# Reshaping a minibinder for a type III secretion chaperone

A phenylalanine sits on an exposed strand of the target, between a threonine and an aspartate whose backbones are available for hydrogen bonding. Nearby helices and a leucine-bearing loop complete the site. The target is a type III secretion system chaperone from Pseudochelatococcus lubricantis, possibly one domain of it.

Target sequence: MSTLADPTFLFSEFGRKLGLPDLKLDDNNAIRLTFDDIVIDAQYDPDKRHLILLSVIGNLPAAVDTERYANLLEVNLAGLLVGTGAIGLDRQENRLIYADHLSFEGLEQAAFEEFFRQSVNVAEAWRNLISSREFTADARPDAVSAGEQLASLRV

Starting minibinder, 71 residues: SNRRYFELHWFRAAGIIIQVAEDEDGNIIYTVYEREDPDDPDPLAPYVEVDVIDDNDDPDEVIARILEEYG

Here is the predicted structure of the unmutated complex.
């Protein structure tokens, strides 16, 4: 019994460690976790046995030039060298979205919990980038500094 | 199934978790947790239940009131 790769068991055990007796996915296999102001929406796909994670980072400024988009792509590439998540652009709402996924094949509890910790940290770093004075001002952003911030989140 | 998790709010600096759930009758229930040991450096150190609130007001307003009381 009790393989650790079951989402009900993994969320329940995570909750038990925190003192939350009924942490579980809802009827749509989804859960929303808000860490301060970082919103994490996760949904389990039982057919693919993976958890999809999305975090709306925030709205981009109304007038984002080509250089700022290039900077986002450079930082995104640096992030992919240390993790599996990536940003995307929701053009309808002009929002930056961080997305990742976690395979449940052979997944241990510690890796499950670390995925959320890392995801919150990375989402927070993206939030800091698009909120920075360098990104929101007319001056060009410092891509090296932003890349260093994302790289420092790896363990 | 008694309760369905609606969302979980983790206020890390305040040491507060608020679990928002809908019960079988459609009522919105807020379960308030505080860190058991506020000096424990582990961000995943255990929390303990300190209140259960049944309130039909706007959820953002209810959460704000909880943070004022416990944060």
């Amino acid at each position: 019994m009790s393989t650790l790769a079951d989402p009900t068991f993994l969320f329940s055990e995570f909750g038990r460690k925190l003192g939350l007796p009924d942490l579980k996915l809802d009827d749509n296999n989804a859960i929303r976790l808000t860490f301060d102001d970082i919103v994490i929406d996760a949904q389990y796909d039982p057919d693919k046995r993976h958890l999809i994670l999305l975090s709306v980072i925030g709205n981009l400024p109304a007038a984002v030039d080509t250089e700022r988009y290039a900077n986002l792509l450079e930082v995104n590439l640096a992030g992919l060298l240390v993790g599996t998540g990536a940003i995307g652009l929701d053009r309808q709402e002009n929002r930056l979205i961080y997305a990742d996924h976690l395979s449940f094949e052979g997944l241990e509890q510690a890796a499950f919990e670390e995925f959320f910790r890392q995801s919150v940290n990375v989402a927070e770093a993206w939030r800091n980038l698009i909120s920075s004075r360098e990104f929101t001002a007319d001056a060009r952003p410092d891509a090296v500094s932003a890349g260093e911030q994302l790289a420092s989140l790896r363990v | 199934s008694n309760r369905r998790y609606f969302e979980l709010h983790w206020f890390r600096a305040a040491g507060i978790i608020i679990q928002v759930a809908e019960d079988e009758d459609g009522n919105i229930i807020y379960t308030v947790y505080e860190r058991e040991d506020p000096d424990d450096p582990d961000p995943l150190a255990p929390y303990v239940e300190v209140d259960v609130i049944d309130d039909n007001d706007d959820p953002d307003e209810v959460i704000a009131r909880i943070l004022e009381e416990y944060g």

Everything said here about structures and binding comes from computed predictions rather than measurements.

At the start, the binder's first strand pairs with the target strand: binder L8 and W10 make backbone hydrogen bonds along target R32, T34 and D36, and W10 rests against that phenylalanine, F35. Binder I17, Y33, L44 and Y47 gather around target L18 and L20. Each round makes substitutions in the best binder so far, the parent, and is compared with it.

Round 1. With W10→F, predicted affinity rises. Phenylalanine keeps the backbone bonds and the contacts with target L18 and F35, and also lies against T34. Elsewhere, binder L8 reaches target L23, while target R117 gains a salt bridge from binder D42 and a contact from L44. The smaller ring may let the surrounding surfaces settle closer. F10 is carried forward.

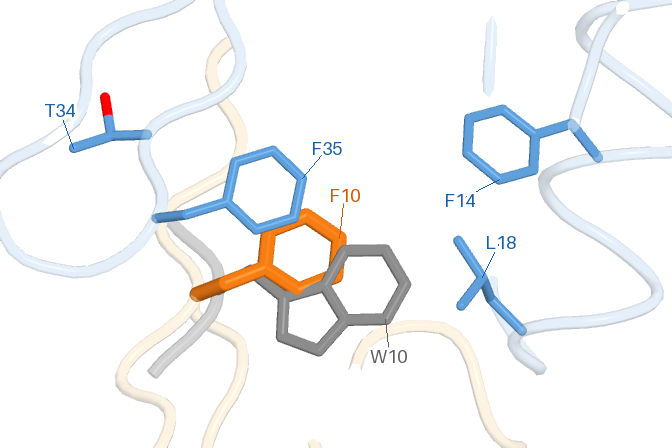
W10→F beside target F14, L18, T34 and F35, with the old side chain gray, the new one orange and target residues blue. These views use one predicted model apiece and draw its polar contacts as dashes; only those that persist from model to model count as bonds in the text.

Round 2. R12→Y with L44→A leaves predicted affinity about level, and the parent stays. Y12 still touches target F35 and D36 but gives up the salt bridges to D36 and E124. A44 withdraws from target F14, F35 and R117, and binder D42 loses its bridge. The contacts do not explain why these losses cost so little.

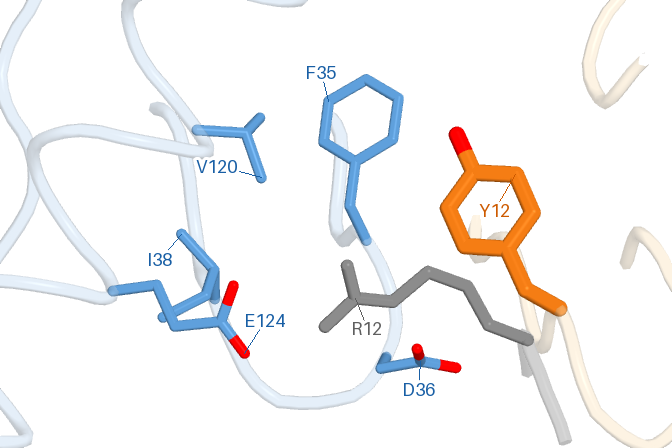
R12→Y near target F35, D36 and E124.

Round 3. R4→M and F11→Y are predicted to be harmless, though they bring no gain and are not kept. Before and after, position 4 only grazes target D26 and position 11 only grazes target D36, so their chemistry probably has little to act on.

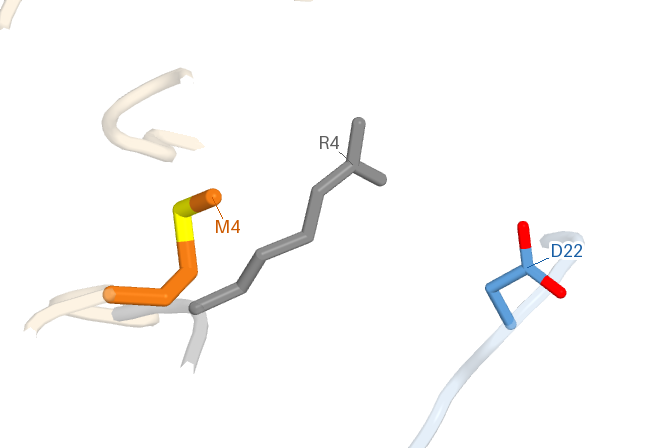
R4→M shown with target D22.

Round 4. The variant with I17→W and Y33→M comes out far behind in the prediction. In the parent, both positions touch target L20, and Y33 also covers P21. The variant cannot be placed reliably. Tryptophan may crowd this spot, but its effect cannot be separated from the loss of the ring at 33.

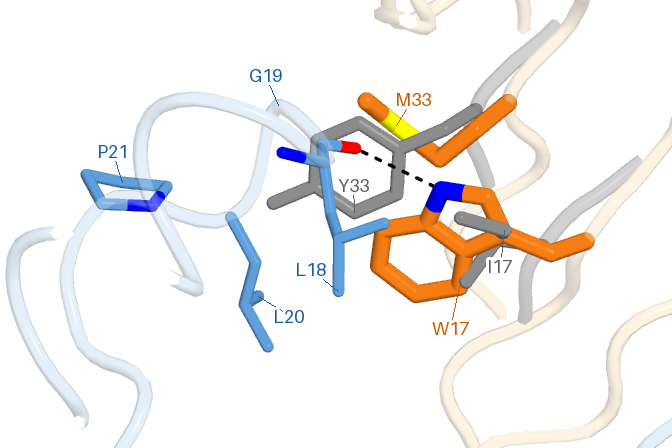
I17→W and Y33→M with target L18, G19, L20 and P21.

Round 5. After F10→M and I17→L, predicted affinity falls sharply. M10 holds the strand pairing and target F35 but loses L18 and the packing against T34. L17 still meets target L20, while binder L8 and Y33 let go of target L23 and P21, respectively. A flexible methionine plausibly fills the space less well than a ring, although L17 may share the blame.

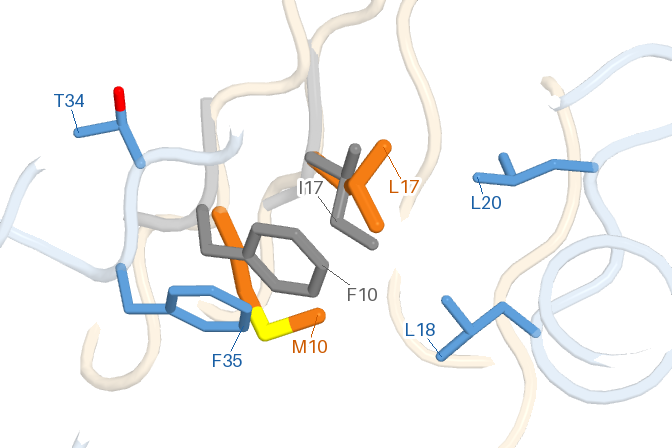
F10→M and I17→L beside target L18, L20, T34 and F35.

Round 6. E7→D with L44→Y is predicted to be harmful. The shorter aspartate hardly reaches target R32, and Y44 retains target F35 and R117 but leaves F14 and L18. The binder shifts, losing its D42 salt bridge and its L8 contact with target L23. A hydroxyl may be awkward in this largely nonpolar patch, but either substitution could be responsible.

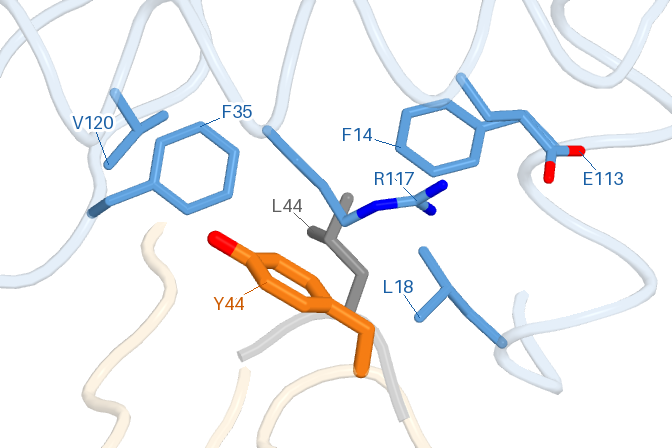
L44→Y among target F14, L18, F35 and R117.

Round 7. R3→F and E7→I send predicted affinity far below the parent's. Binder R3 had lain against target D27 and bonded to it through its own backbone, despite the nearby positive charge of target K24, while E7 had leaned on target R32. No dependable arrangement emerges for the variant. Nonpolar side chains may suit this charged edge poorly.

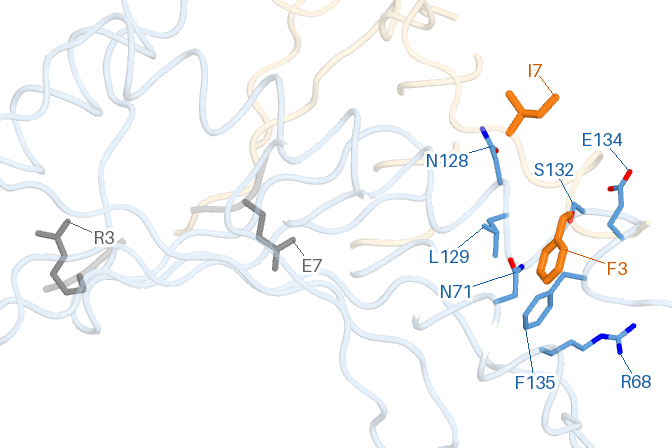
R3→F and E7→I, with the variant laid onto the parent's pose and target R68, N71, N128 and F135 among the residues drawn.

Round 8. On its own, E7→N comes out behind in the prediction. Asparagine still contacts target R32, but the binder's D42 bridge and its L44 contact with target F14 disappear. Those were also lost in round 2 without penalty, so removing a negative charge near R32 may be the better explanation.

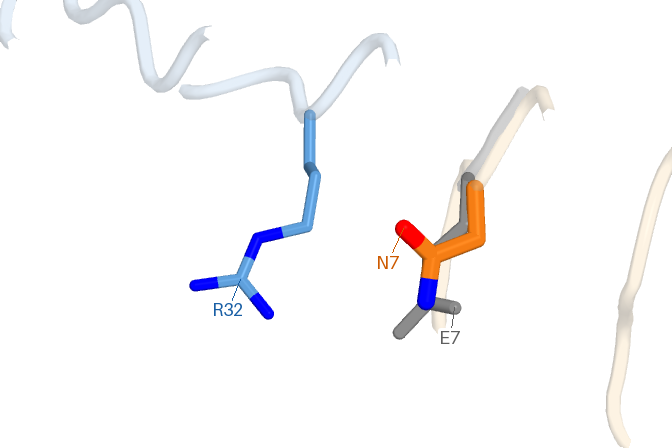
E7→N next to target R32.

Round 9. Combining F10→Y and L44→Y is predicted to be very harmful. Both parent residues touch target L18 and F35, whereas the variant has no trustworthy placement. Burying hydroxyls without hydrogen-bond partners is generally costly, and that could apply at either position.

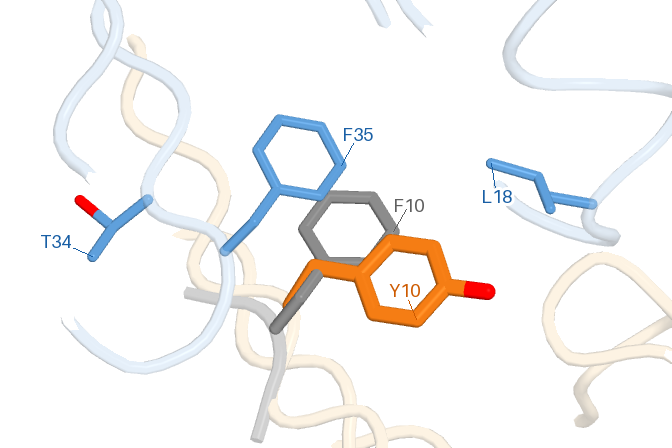
F10→Y with target L18, T34 and F35.

Round 10. F6→L with F10→Y brings a steep fall in predicted affinity. The binding geometry is again uncertain. In the parent, F6 merely brushes target D22, K24, I31 and R32, while F10 is closely engaged. Suspicion therefore falls on Y10, though this pair does not isolate it.

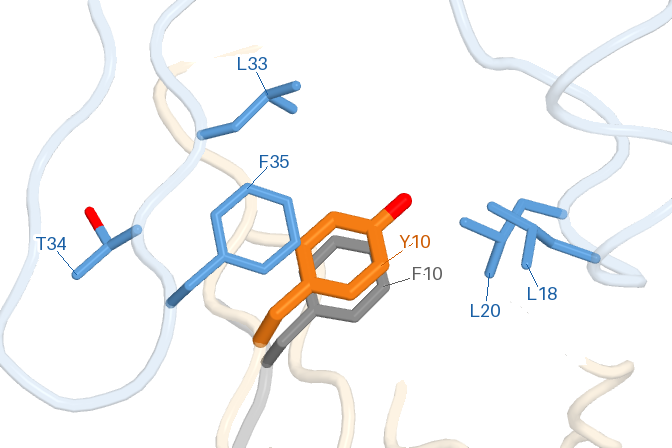
F10→Y amid target L18, L20, L33, T34 and F35.

Round 11. H9→Y and Q19→R put the design far ahead in the prediction. Tyrosine lies against target T34, as histidine did. Where Q19 scarcely reached target D22, the longer arginine donates hydrogen bonds to the backbone of target P21 and D22. This may steady the loop, and the larger ring may cover T34 better, so the credit belongs to the pair. Both enter the parent.

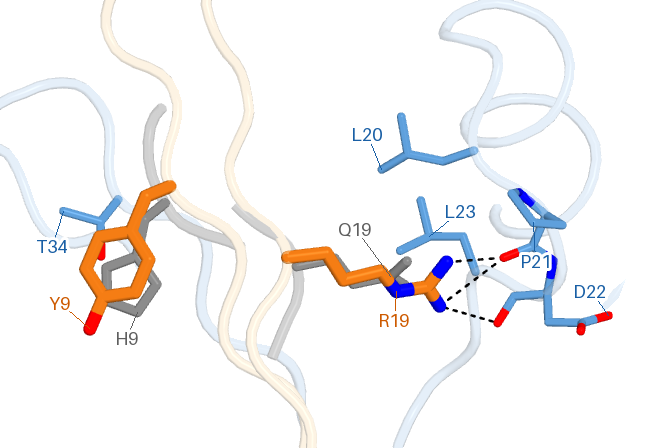
H9→Y and Q19→R with target P21, D22, L23 and T34.

Round 12. Y33→F makes no appreciable difference to predicted affinity, and the parent is retained. The ring keeps target L20 and adds P21. Binder R4 moves against the like-charged target R32 and forms a salt bridge with target D41, while binder R19 loses its bond to P21. The hydroxyl appears dispensable.

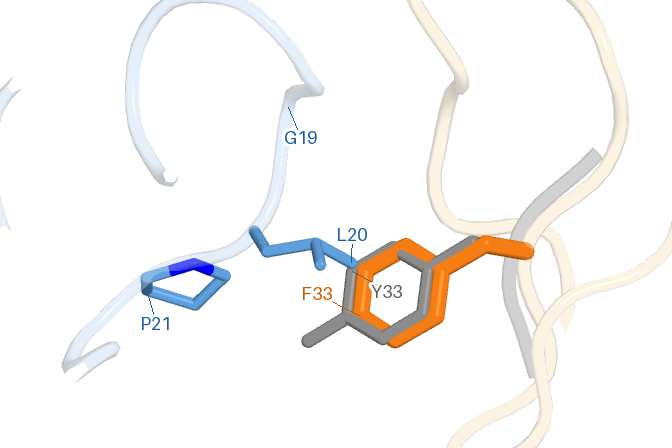
Y33→F beside target G19, L20 and P21.

Round 13. With F10→Y alone, predicted affinity drops steeply. Backbone pairing and contact with target F35 survive, but contact with L18 does not. Binder L44 also loses target F14 and F35, and the D42 bridge breaks. The only chemical difference is a hydroxyl, which suggests that this nonpolar pocket cannot accommodate a polar tip, consistent with rounds 9 and 10.

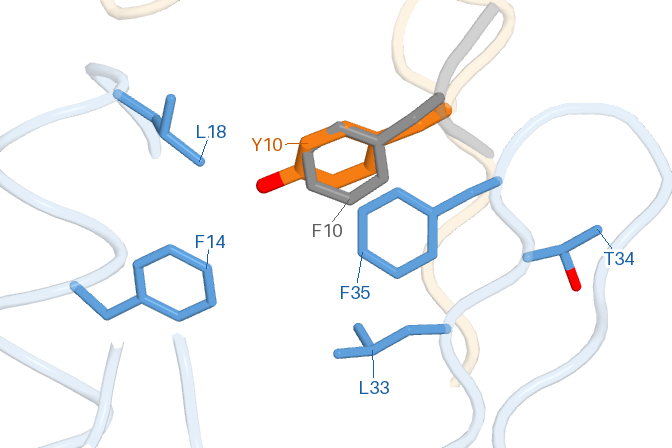
F10→Y among target F14, L18, L33, T34 and F35.

Round 14. Y47→I is predicted to be strongly harmful. The backbone bond to target L18 remains, but the side chain moves from L18 to L20. Binder I17 loses target L20, and binder L44 loses target L18. The branched side chain seems to disturb its neighbours while leaving L18 less covered.

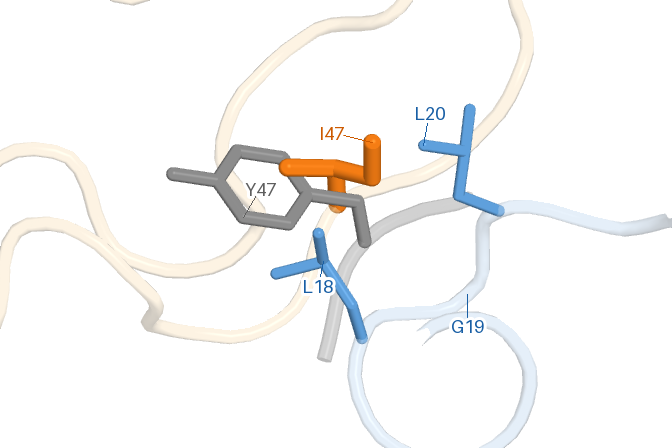
Y47→I near target L18, G19 and L20.

Round 15. Y33→F together with L44→F is predicted to be helpful. F44 keeps leucine's contacts with target F14, L18, F35 and R117 and extends to F116. F33 and R4 gain the same contacts as in round 12. Because Y33→F alone was neutral on this parent, the gain probably comes from the larger nonpolar ring at 44. Both are carried forward.

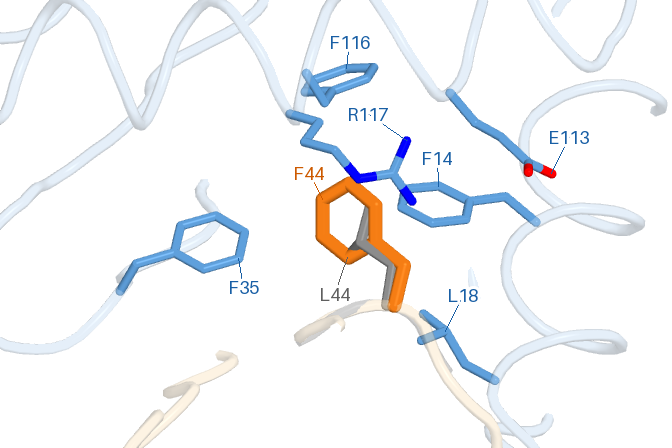
L44→F among target F14, L18, F35, F116 and R117.

Round 16. E7→N and L8→V lower predicted affinity. N7 moves closer to target R32, and V8 adds a backbone bond to it, but valine keeps only target L33 where leucine also reached L20. Binder R4 loses its hold on target R32 and D41, and binder Y5 leaves target K24. The shorter reach at 8 may matter, though E7→N was itself unfavorable on an earlier parent.

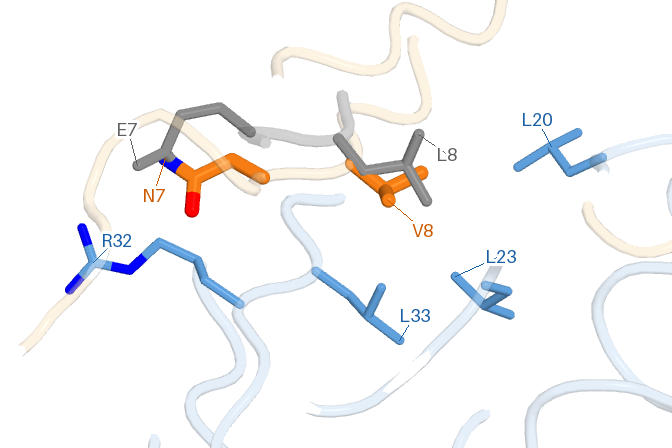
E7→N and L8→V with target L20, L23, R32 and L33.

Round 17. Y5→L with E7→N finishes about even in the prediction and is not adopted. Position 5 trades target K24, D26 and D27 for the nonpolar I31. N7 contacts target R32 and hydrogen-bonds to T34, and binder L8 gains a backbone bond to R32, while binder R4 leaves R32 and D41. Gains and losses may cancel.

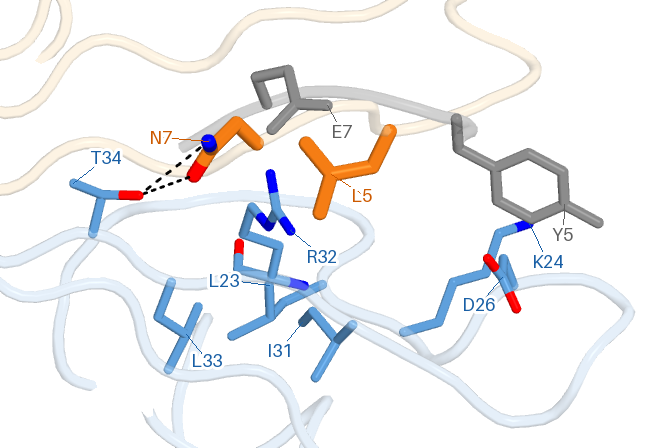
Y5→L and E7→N near target K24, D26, I31, R32 and T34.

The best design comes from round 15. It carries H9→Y, W10→F, Q19→R, Y33→F and L44→F, and comes out far ahead of the start in the prediction.

Final sequence: SNRRYFELYFFRAAGIIIRVAEDEDGNIIYTVFEREDPDDPDPFAPYVEVDVIDDNDDPDEVIARILEEYG

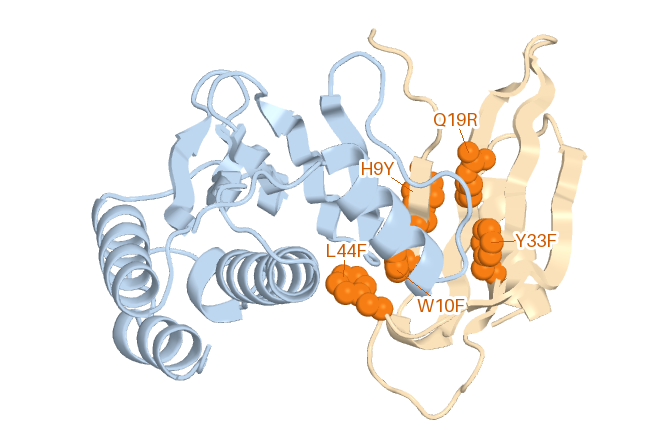
The final complex, with the target pale blue, the binder pale orange and side chains that differ from the start as orange spheres.

The predictions favor a binder that pairs a strand with target T34 and D36 and covers the nonpolar surface around target L18, L20 and F35. Strand pairing is not enough, since several unfavorable variants retain it. Binder position 10 does best with phenylalanine, ahead of tryptophan and far ahead of tyrosine. Phenylalanine is also favored at 44, where it reaches target F116, and tyrosine at 47, where it covers target L18. Position 33 accepts either ring. Binder L8 and I17 are reasonable to keep, although they were only changed in pairs.

At the polar edge, the predictions favor binder Y9 and R19 together, even though R19's loop bonds are not among the final model's contacts. Glutamate is the safest choice at 7, while positions 4, 5, 11 and 12 tolerate the paired substitutions tried. The clearest things to avoid are a hydroxyl at 10 and isoleucine in place of the ring at 47. On weaker evidence, the predictions also disfavor methionine at 10, tyrosine at 44 and tryptophan at 17.